Mutating a minibinder against peptide deformylase

The target was a peptide deformylase from the Parcubacteria group, or possibly one domain of it: MSSIKTEKTKKAKILPVIIHPNPILRRLSEEILLTELKEPEFQQLLLDIEETMLKKDGAGLAAPQIGKNIRLFVLALEKKTLFCLNPQITKRSWAKAVEEEGCLSVLNKKGEIIYAPVERCRRVNFMYWDEKGEKKKIAATDMLARVIQHELDHLDGVLFIDKIVAAEK

The starting design was an 80-residue minibinder: MSREELIDEILELMKDNFQGIDVDEDGTVELIKLSERAAKYFRPKRNNEEMRKILEKLSDENLEKIKEELEREIEEEEEQ

Structure prediction before any mutation:
């Protein structure tokens, strides 16, 4: 059980999702010092980014999307939220695929999510520190590999619209 | 059961439901399943080629642990 779940009485906040072309989305995010995990403000941020992702019905959310340029993103797993601190891809497959992506931060004029084809590696080895400060590794394929690459790009100021390609037949 | 047969059985139990595997240095195995909400934003093609490549690099012991975890998850689903 993560430390976040043991604090059930704390009230998580839903934060505004930053929308392109806000320049916050283009800044390079700073690495997190793991000693920050002890700080109440950082613990509150973890609750808030999780709640924001869940209430906005997101598959993932990177900290720049809530106005914090730190190297943190979260993913919605079936039974829990994955907290990825200082995430890093350590290996990428030669195999790639072109598939559609959408993002909470990229909307058309009607406020609807834009989808576009993007090329990603089909398999990645992924390393990160979790909300307990423990180092973790995941071998990820297809949808998860795509999501990881998408969220990691946010931390480098890169949006999927920077990588739009022609659709495959 | 051969190693190939074990991997084939694991892939059949996984279907398209799991996209990642975490094996700790102490041999703890965790299967990673994205929430169904991911389909709203990402629409990957279905196939087992890349997952097979992950499984082929794991020890027989880890493959058996994965099979046990999949069988346990199926039992939990049926009890809900």
């Amino acid at each position: 059980m993560s430390s976040i779940k043991t604090e059930k009485t704390k009230k998580a906040k839903i934060l505004p999702v930053i929308i392109h072309p806000n320049p916050i989305l283009r800044r390079l995010s700073e690495e997190i010092l793991l000693t920050e995990l002890k700080e109440p403000e950082f613990q509150q941020l973890l609750l808030d980014i999780e709640e924001t992702m869940l209430k906005k019905d997101g598959a993932g959310l990177a900290a720049p999307q809530i106005g914090k340029n730190i190297r943190l993103f979260v993913l919605a797993l079936e039974k829990k939220t994955l907290f990825c601190l200082n995430p890093q891809i350590t290996k990428r497959s030669w195999a790639k695929a072109v598939e559609e992506e959408g993002c909470l931060s990229v909307l058309n004029k009607k406020g609807e999510i834009i989808y576009a084809p993007v090329e990603r590696c089909r398999r990645v080895n992924f390393m990160y520190w979790d909300e307990k400060g423990e180092k973790k590794k995941i071998a990820a394929t297809d949808m998860l590999a795509r999501v990881i690459q998408h969220e990691l790009d946010h931390l480098d100021g890169v949006l999927f619209i920077d990588k739009i390609v022609a659709a495959e037949k | 059961m051969s190693r190939e047969e074990l991997i084939d059985e694991i892939l059949e139990l996984m279907k398209d439901n799991f996209q990642g595997i975490d094996v700790d240095e102490d041999g703890t195995v965790e299967l990673i399943k994205l929430s169904e909400r991911a389909a709203k934003y990402f629409r990957p093609k279905r196939n087992n080629e890349e997952m097979r490549k992950i499984l082929e690099k794991l020890s027989d012991e880890n493959l058996e642990k994965i099979k046990e975890e999949l069988e346990r998850e199926i039992e939990e689903e049926e009890e809900q």

The binder met the target through backbone hydrogen bonds, running from its first strand to the target's Ala139 and Thr141, and from the end of its second strand to Ala76 and Glu78. Its second helix and the following loop placed Arg37, Tyr41 and Phe42 in a site lined by the target's Asp57 to Ala59, Gly102, Leu104 and His150. Its third helix lay across the target's Arg122, Arg123 and Thr141. All structures, and the effect of every mutation, came from computational prediction rather than measurement. Each candidate was made from and compared with the best design so far, called the reference.

The first candidate, I21Q, was predicted to bind more weakly than the starting design. In the binder's first strand, both residues made a backbone hydrogen bond with the target's Ala139, so the contacts did not explain the loss. Isoleucine's greater preference for strands may have mattered.

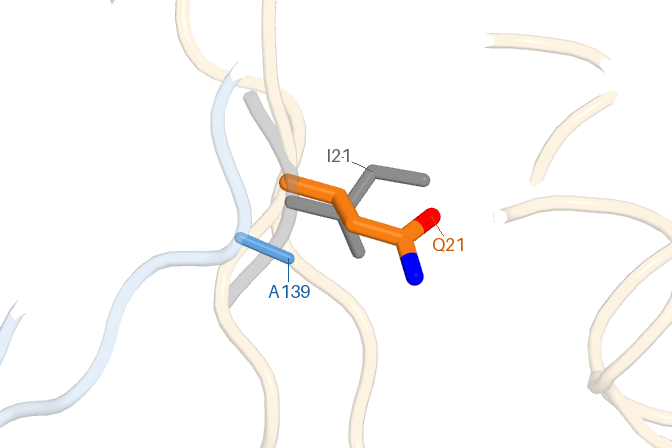
I21Q beside the target's Ala139, with the old side chain in gray, the new one in orange and the target in blue. These views use one predicted model apiece and draw its polar contacts as dashes; the text goes by what most predictions agree on, which may be fewer bonds.

L34F, in the second strand, was disfavored by the calculation. Leucine rested against the target's Met143 and Leu144, and phenylalanine also reached Leu75, Leu77 and Val147. However, the binder's Arg37 lost its hydrogen bond to the target's Gly58, and its Arg43 left the target's Tyr115. The larger ring may have disturbed the fit of the adjoining helix.

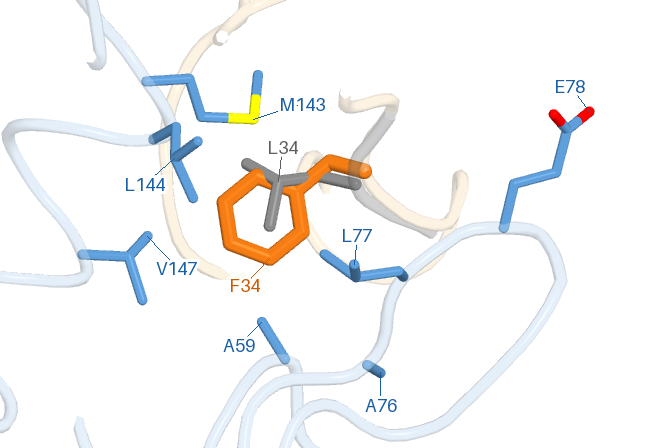
L34F among target residues including Leu77, Met143, Leu144 and Val147.

The mutation R43G was predicted to boost binding, and this candidate became the reference. In the loop after the second helix, arginine had formed a salt bridge with the target's Glu100 and leaned on Tyr115, whereas glycine only grazed Glu100 and Met143. Neighboring loop contacts also disappeared, but the binder's Arg46 gained a salt bridge with the target's Glu99. Glycine's flexibility may have let the loop settle with less strain.

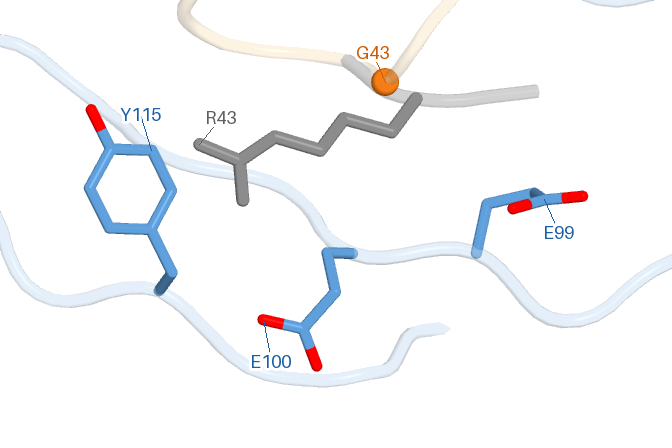
R43G with the target's Glu99, Glu100 and Tyr115.

N47D left predicted binding about the same and was not kept. This loop asparagine had only brushed the target's Asp142, while aspartate formed a salt bridge with Arg122. Such a pair can yield little when water competes for both charges, as it may have here.

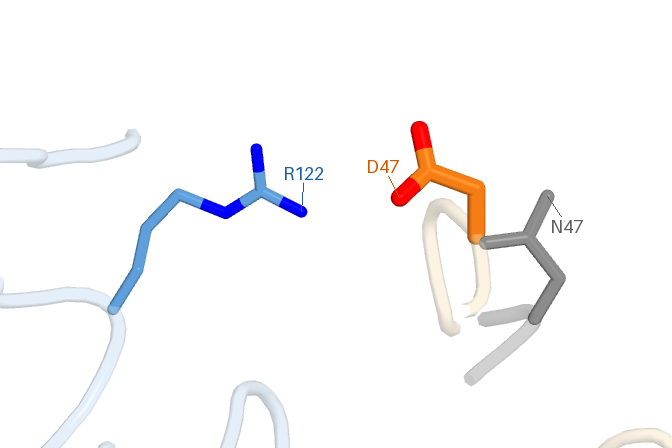
N47D beside the target's Arg122.

With S35Y, predicted binding was far weaker. Just beyond the second strand, tyrosine retained serine's backbone hydrogen bond with the target's Ala76 and its contact with Ala76 and Leu77, and extended to Glu78. Meanwhile, the binder's Arg37 lost its hydrogen bonds to the target backbone at Leu54 and Gly58, suggesting that the bulky ring had displaced it.

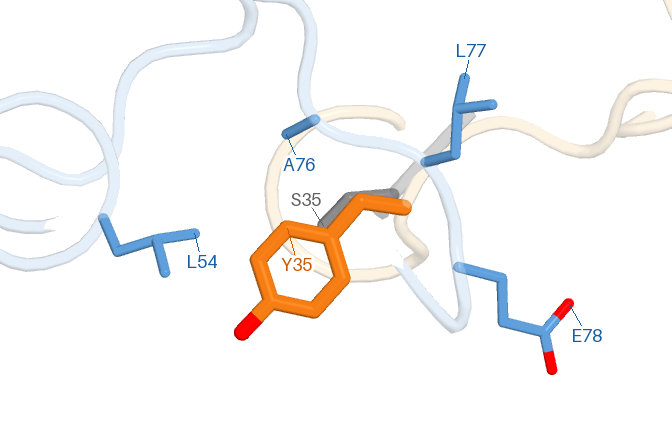
S35Y with the target's Leu54, Ala76, Leu77 and Glu78.

The calculation was indifferent to K45M, and the reference stood. The loop lysine had lain against the target's Met143, and methionine, although more hydrophobic, made only a glancing contact there. Neither the charge nor the closer contact appeared important.

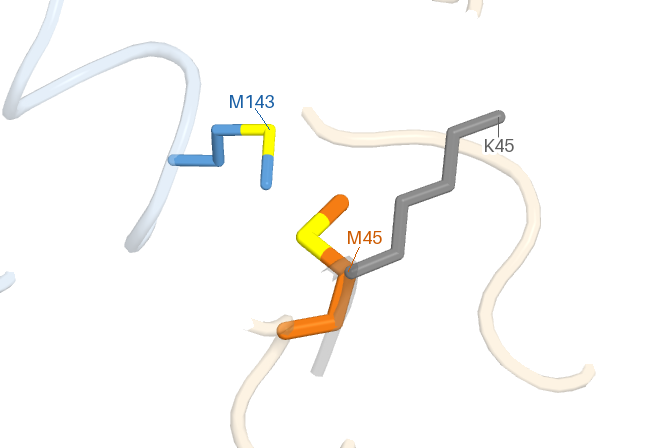
K45M beside the target's Met143.

A39L was predicted to bind about as tightly as the reference and was set aside. In the second helix, leucine closed the gap to the target's Met143, which alanine had scarcely reached. The binder's Arg37, however, lost packing against the target's Asp57 and Ala76, perhaps cancelling any benefit.

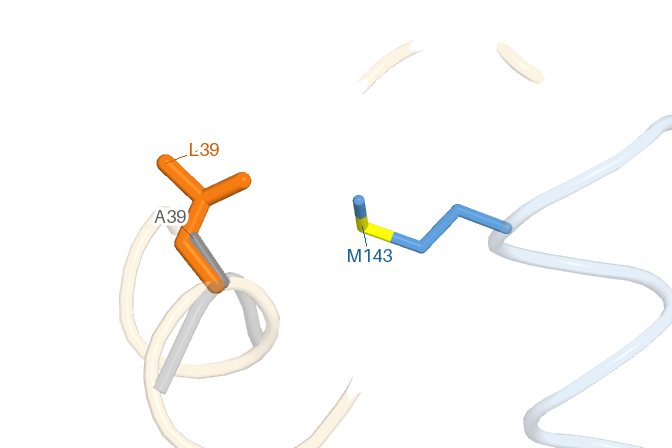
A39L next to the target's Met143.

G20R was predicted to diminish binding greatly. This first-strand glycine had lightly touched the target's Ile138, Ala139, Ala140 and Leu144. With arginine, the binder could not be placed reliably, so no new contacts could be assigned. There was probably too little room for a long, charged side chain against this nonpolar surface.

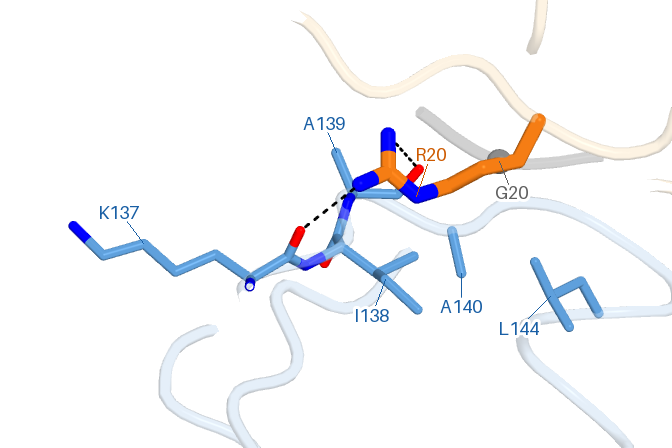
G20R with the target's Lys137, Ile138, Ala139, Ala140 and Leu144.

The candidate carrying M51Q, in the third helix, was strongly disfavored. Glutamine made fuller contact with the target's Thr141 than methionine had, and the binder's Asn47 regained a hydrogen bond to the target's Arg122. But the binder's Asp24 lost its salt bridge with the target's Lys136, and its Phe42 and Ile54 drew away from the target's Ala59 and Ala140, respectively. These scattered losses suggested that methionine helped to hold the binder in shape.

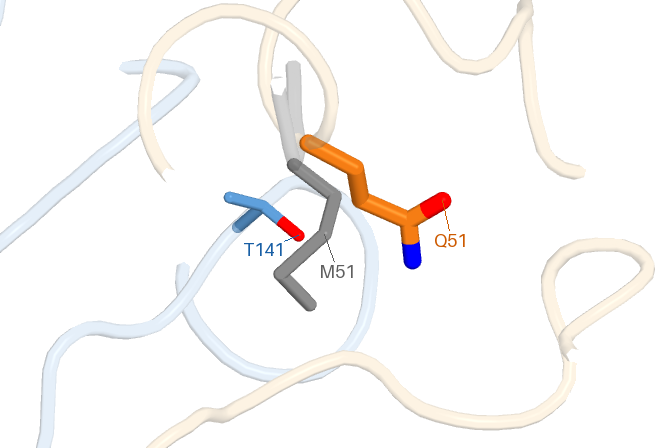
M51Q beside the target's Thr141.

S35E made no appreciable difference to predicted binding, so serine stayed. Like tyrosine, glutamate kept the backbone hydrogen bond with the target's Ala76 and reached Glu78. The binder's Lys40 lost a hydrogen bond with the target's Tyr115, and the binder's Arg37 lost some packing but kept its hydrogen bonds. Their survival may explain why this flexible side chain was better tolerated than the ring.

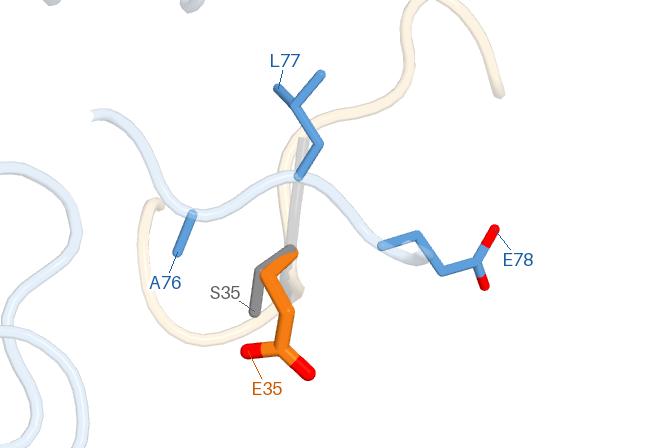
S35E with the target's Ala76, Leu77 and Glu78.

With P44A, predicted binding was stronger, and the mutation joined R43G in a new reference. Proline had only skimmed the target's Met143, whereas alanine settled against it, although the salt bridge from the binder's Arg46 to the target's Glu99 was lost. Removing the proline ring may have freed the loop to approach the target more closely.

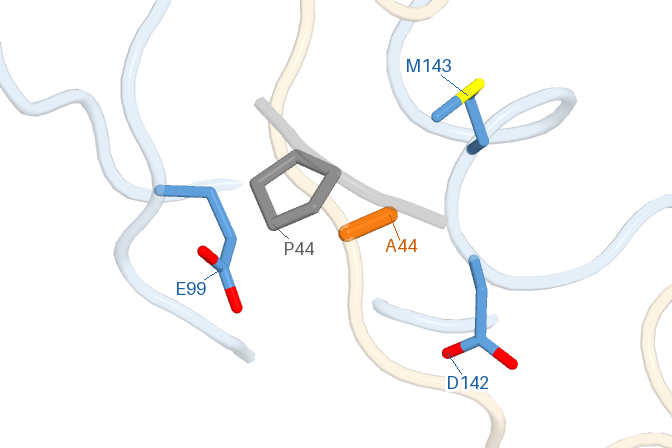
P44A, with the old binder laid onto the new pose, near the target's Glu99, Asp142 and Met143.

F18Y was predicted to bind more weakly than this new reference. In the loop before the first strand, phenylalanine had made no lasting target contact, and tyrosine just reached the target's Glu78. The binder's Gln19 gained hydrogen bonds to the target backbone at Met143 and Leu144, but its Lys33 lost the salt bridge with Glu78 and its Arg37 lost hold of the target's Leu54. The added hydroxyl may have shifted how the binder sat.

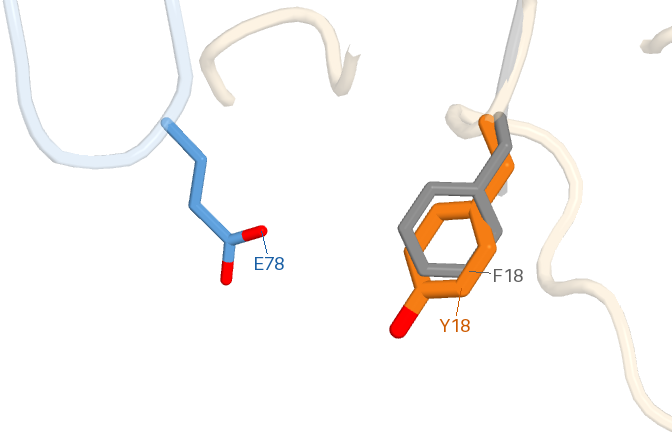
F18Y near the target's Glu78.

V23I was neither favored nor disfavored, and valine was retained. Both side chains made only marginal contact from the first strand to the target's Lys137, so the extra carbon apparently found little to cover.

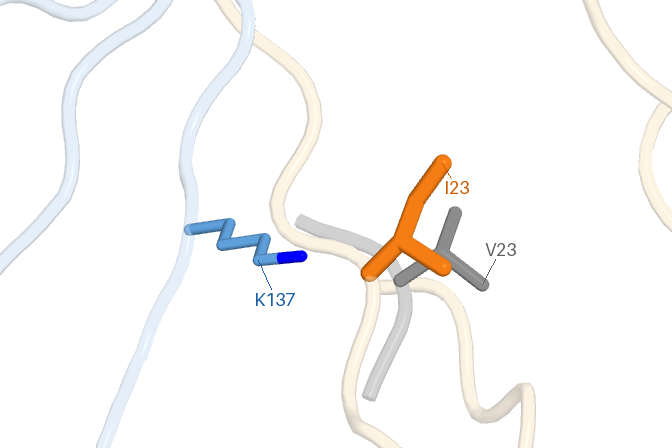
V23I beside the target's Lys137.

Predicted binding was essentially unchanged by A39K, which was not carried forward. Lysine, like alanine, hardly met the target's Met143. Together with A39L, this suggested a helix position tolerant of both size and charge.

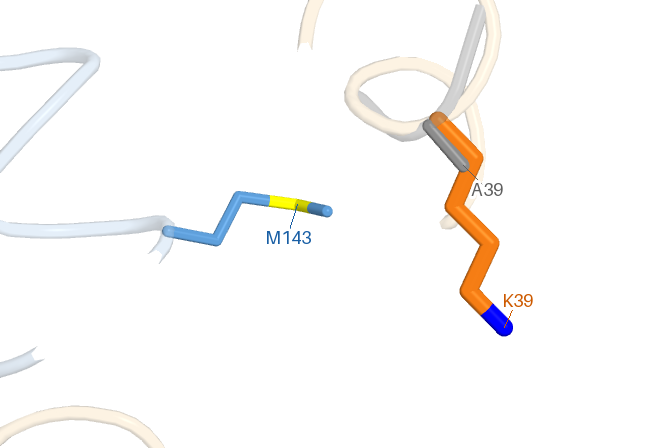
A39K near the target's Met143.

Y41Q, in the second helix, was predicted to diminish binding sharply. Tyrosine had nestled among the target's Asp57, Gly58, Ala59, Gly102, Leu104 and Ile113, hydrogen bonding to the Asp57 backbone through its hydroxyl and to Gly102 through its own backbone. Glutamine merely brushed the target's Asp57 and Tyr115, and the binder's Arg37 lost its hydrogen bonds to the target backbone. New contacts from the binder's Gln19 evidently did not make up for the vacated pocket.

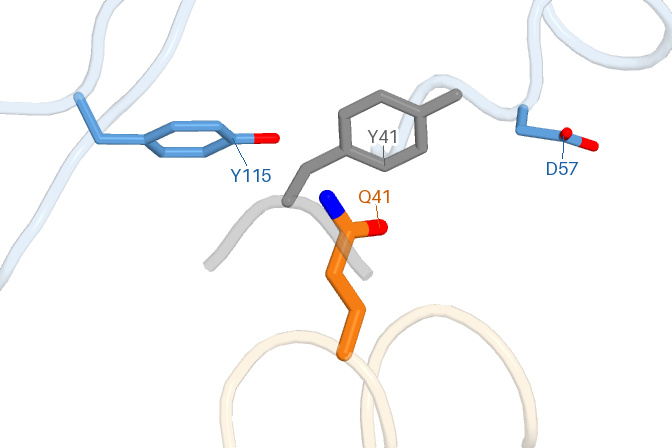
Y41Q, with the old binder laid onto the new pose, near the target's Asp57 and Tyr115.

The Y41T candidate was predicted to bind far more weakly than the reference. Threonine made no persistent target contact, and although the binder's Gln19 again gained contacts, its Ser35 lost packing against the target's Ala76 and its Arg37 parted from the target's Leu54. A hydroxyl on a short side chain apparently could not replace the reach and broad surface of tyrosine.

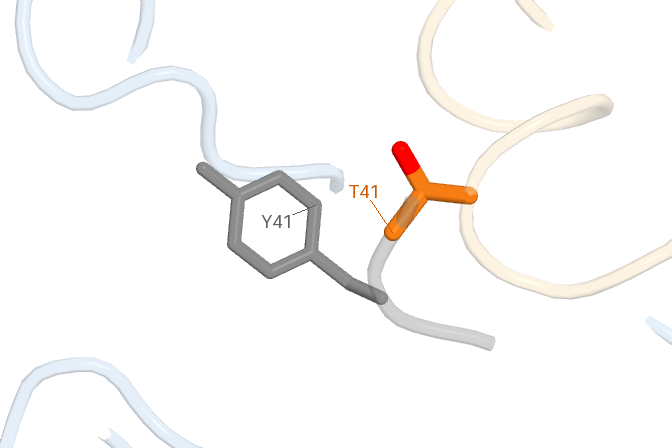
Y41T, with the old binder laid onto the new pose and no target residue close enough to be drawn.

The best design carried R43G and P44A. Its interface was modelled with confidence and included a backbone hydrogen bond between its Gly43 and the target's Glu100. It was predicted to bind far more tightly than the start, and had this sequence: MSREELIDEILELMKDNFQGIDVDEDGTVELIKLSERAAKYFGAKRNNEEMRKILEKLSDENLEKIKEELEREIEEEEEQ

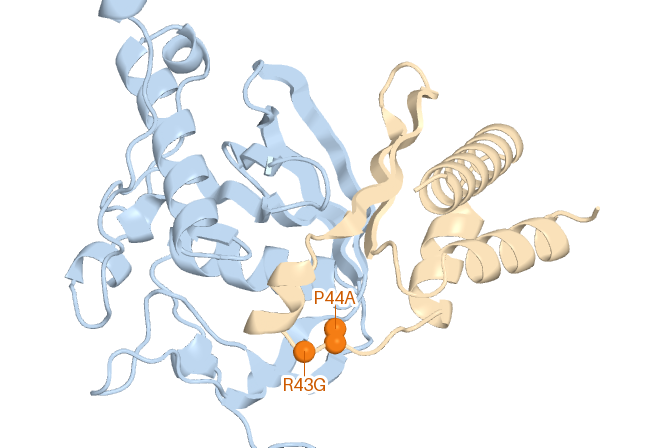
The final complex, with the target in pale blue, the binder in pale orange and the R43G and P44A positions as orange spheres.

Overall, the predictions favored a binder that paired its strands with the target backbone and filled the pocket between the target's Asp57 and Leu104 with Tyr41. Beside that tyrosine, the binder's Arg37 supplied hydrogen bonds and a salt bridge to the target's Asp57, and its Phe42 lay against the target's Val147 and His150, although neither was tested by mutation. In the binder's following loop, small residues at positions 43 and 44 were preferred, probably because they let it sit close to the target's Glu100 and Met143.

Elsewhere in the binder, the predictions favored keeping Gly20 small and retaining the hydrophobic Phe18, Ile21, Leu34 and Met51, while positions 23, 39, 45 and 47 tolerated the changes tried. They most strongly disfavored arginine at 20, tyrosine at 35, smaller polar residues at 41 and glutamine at 51. Added contacts brought no predicted benefit when they came with a loosening of the binder's Arg37.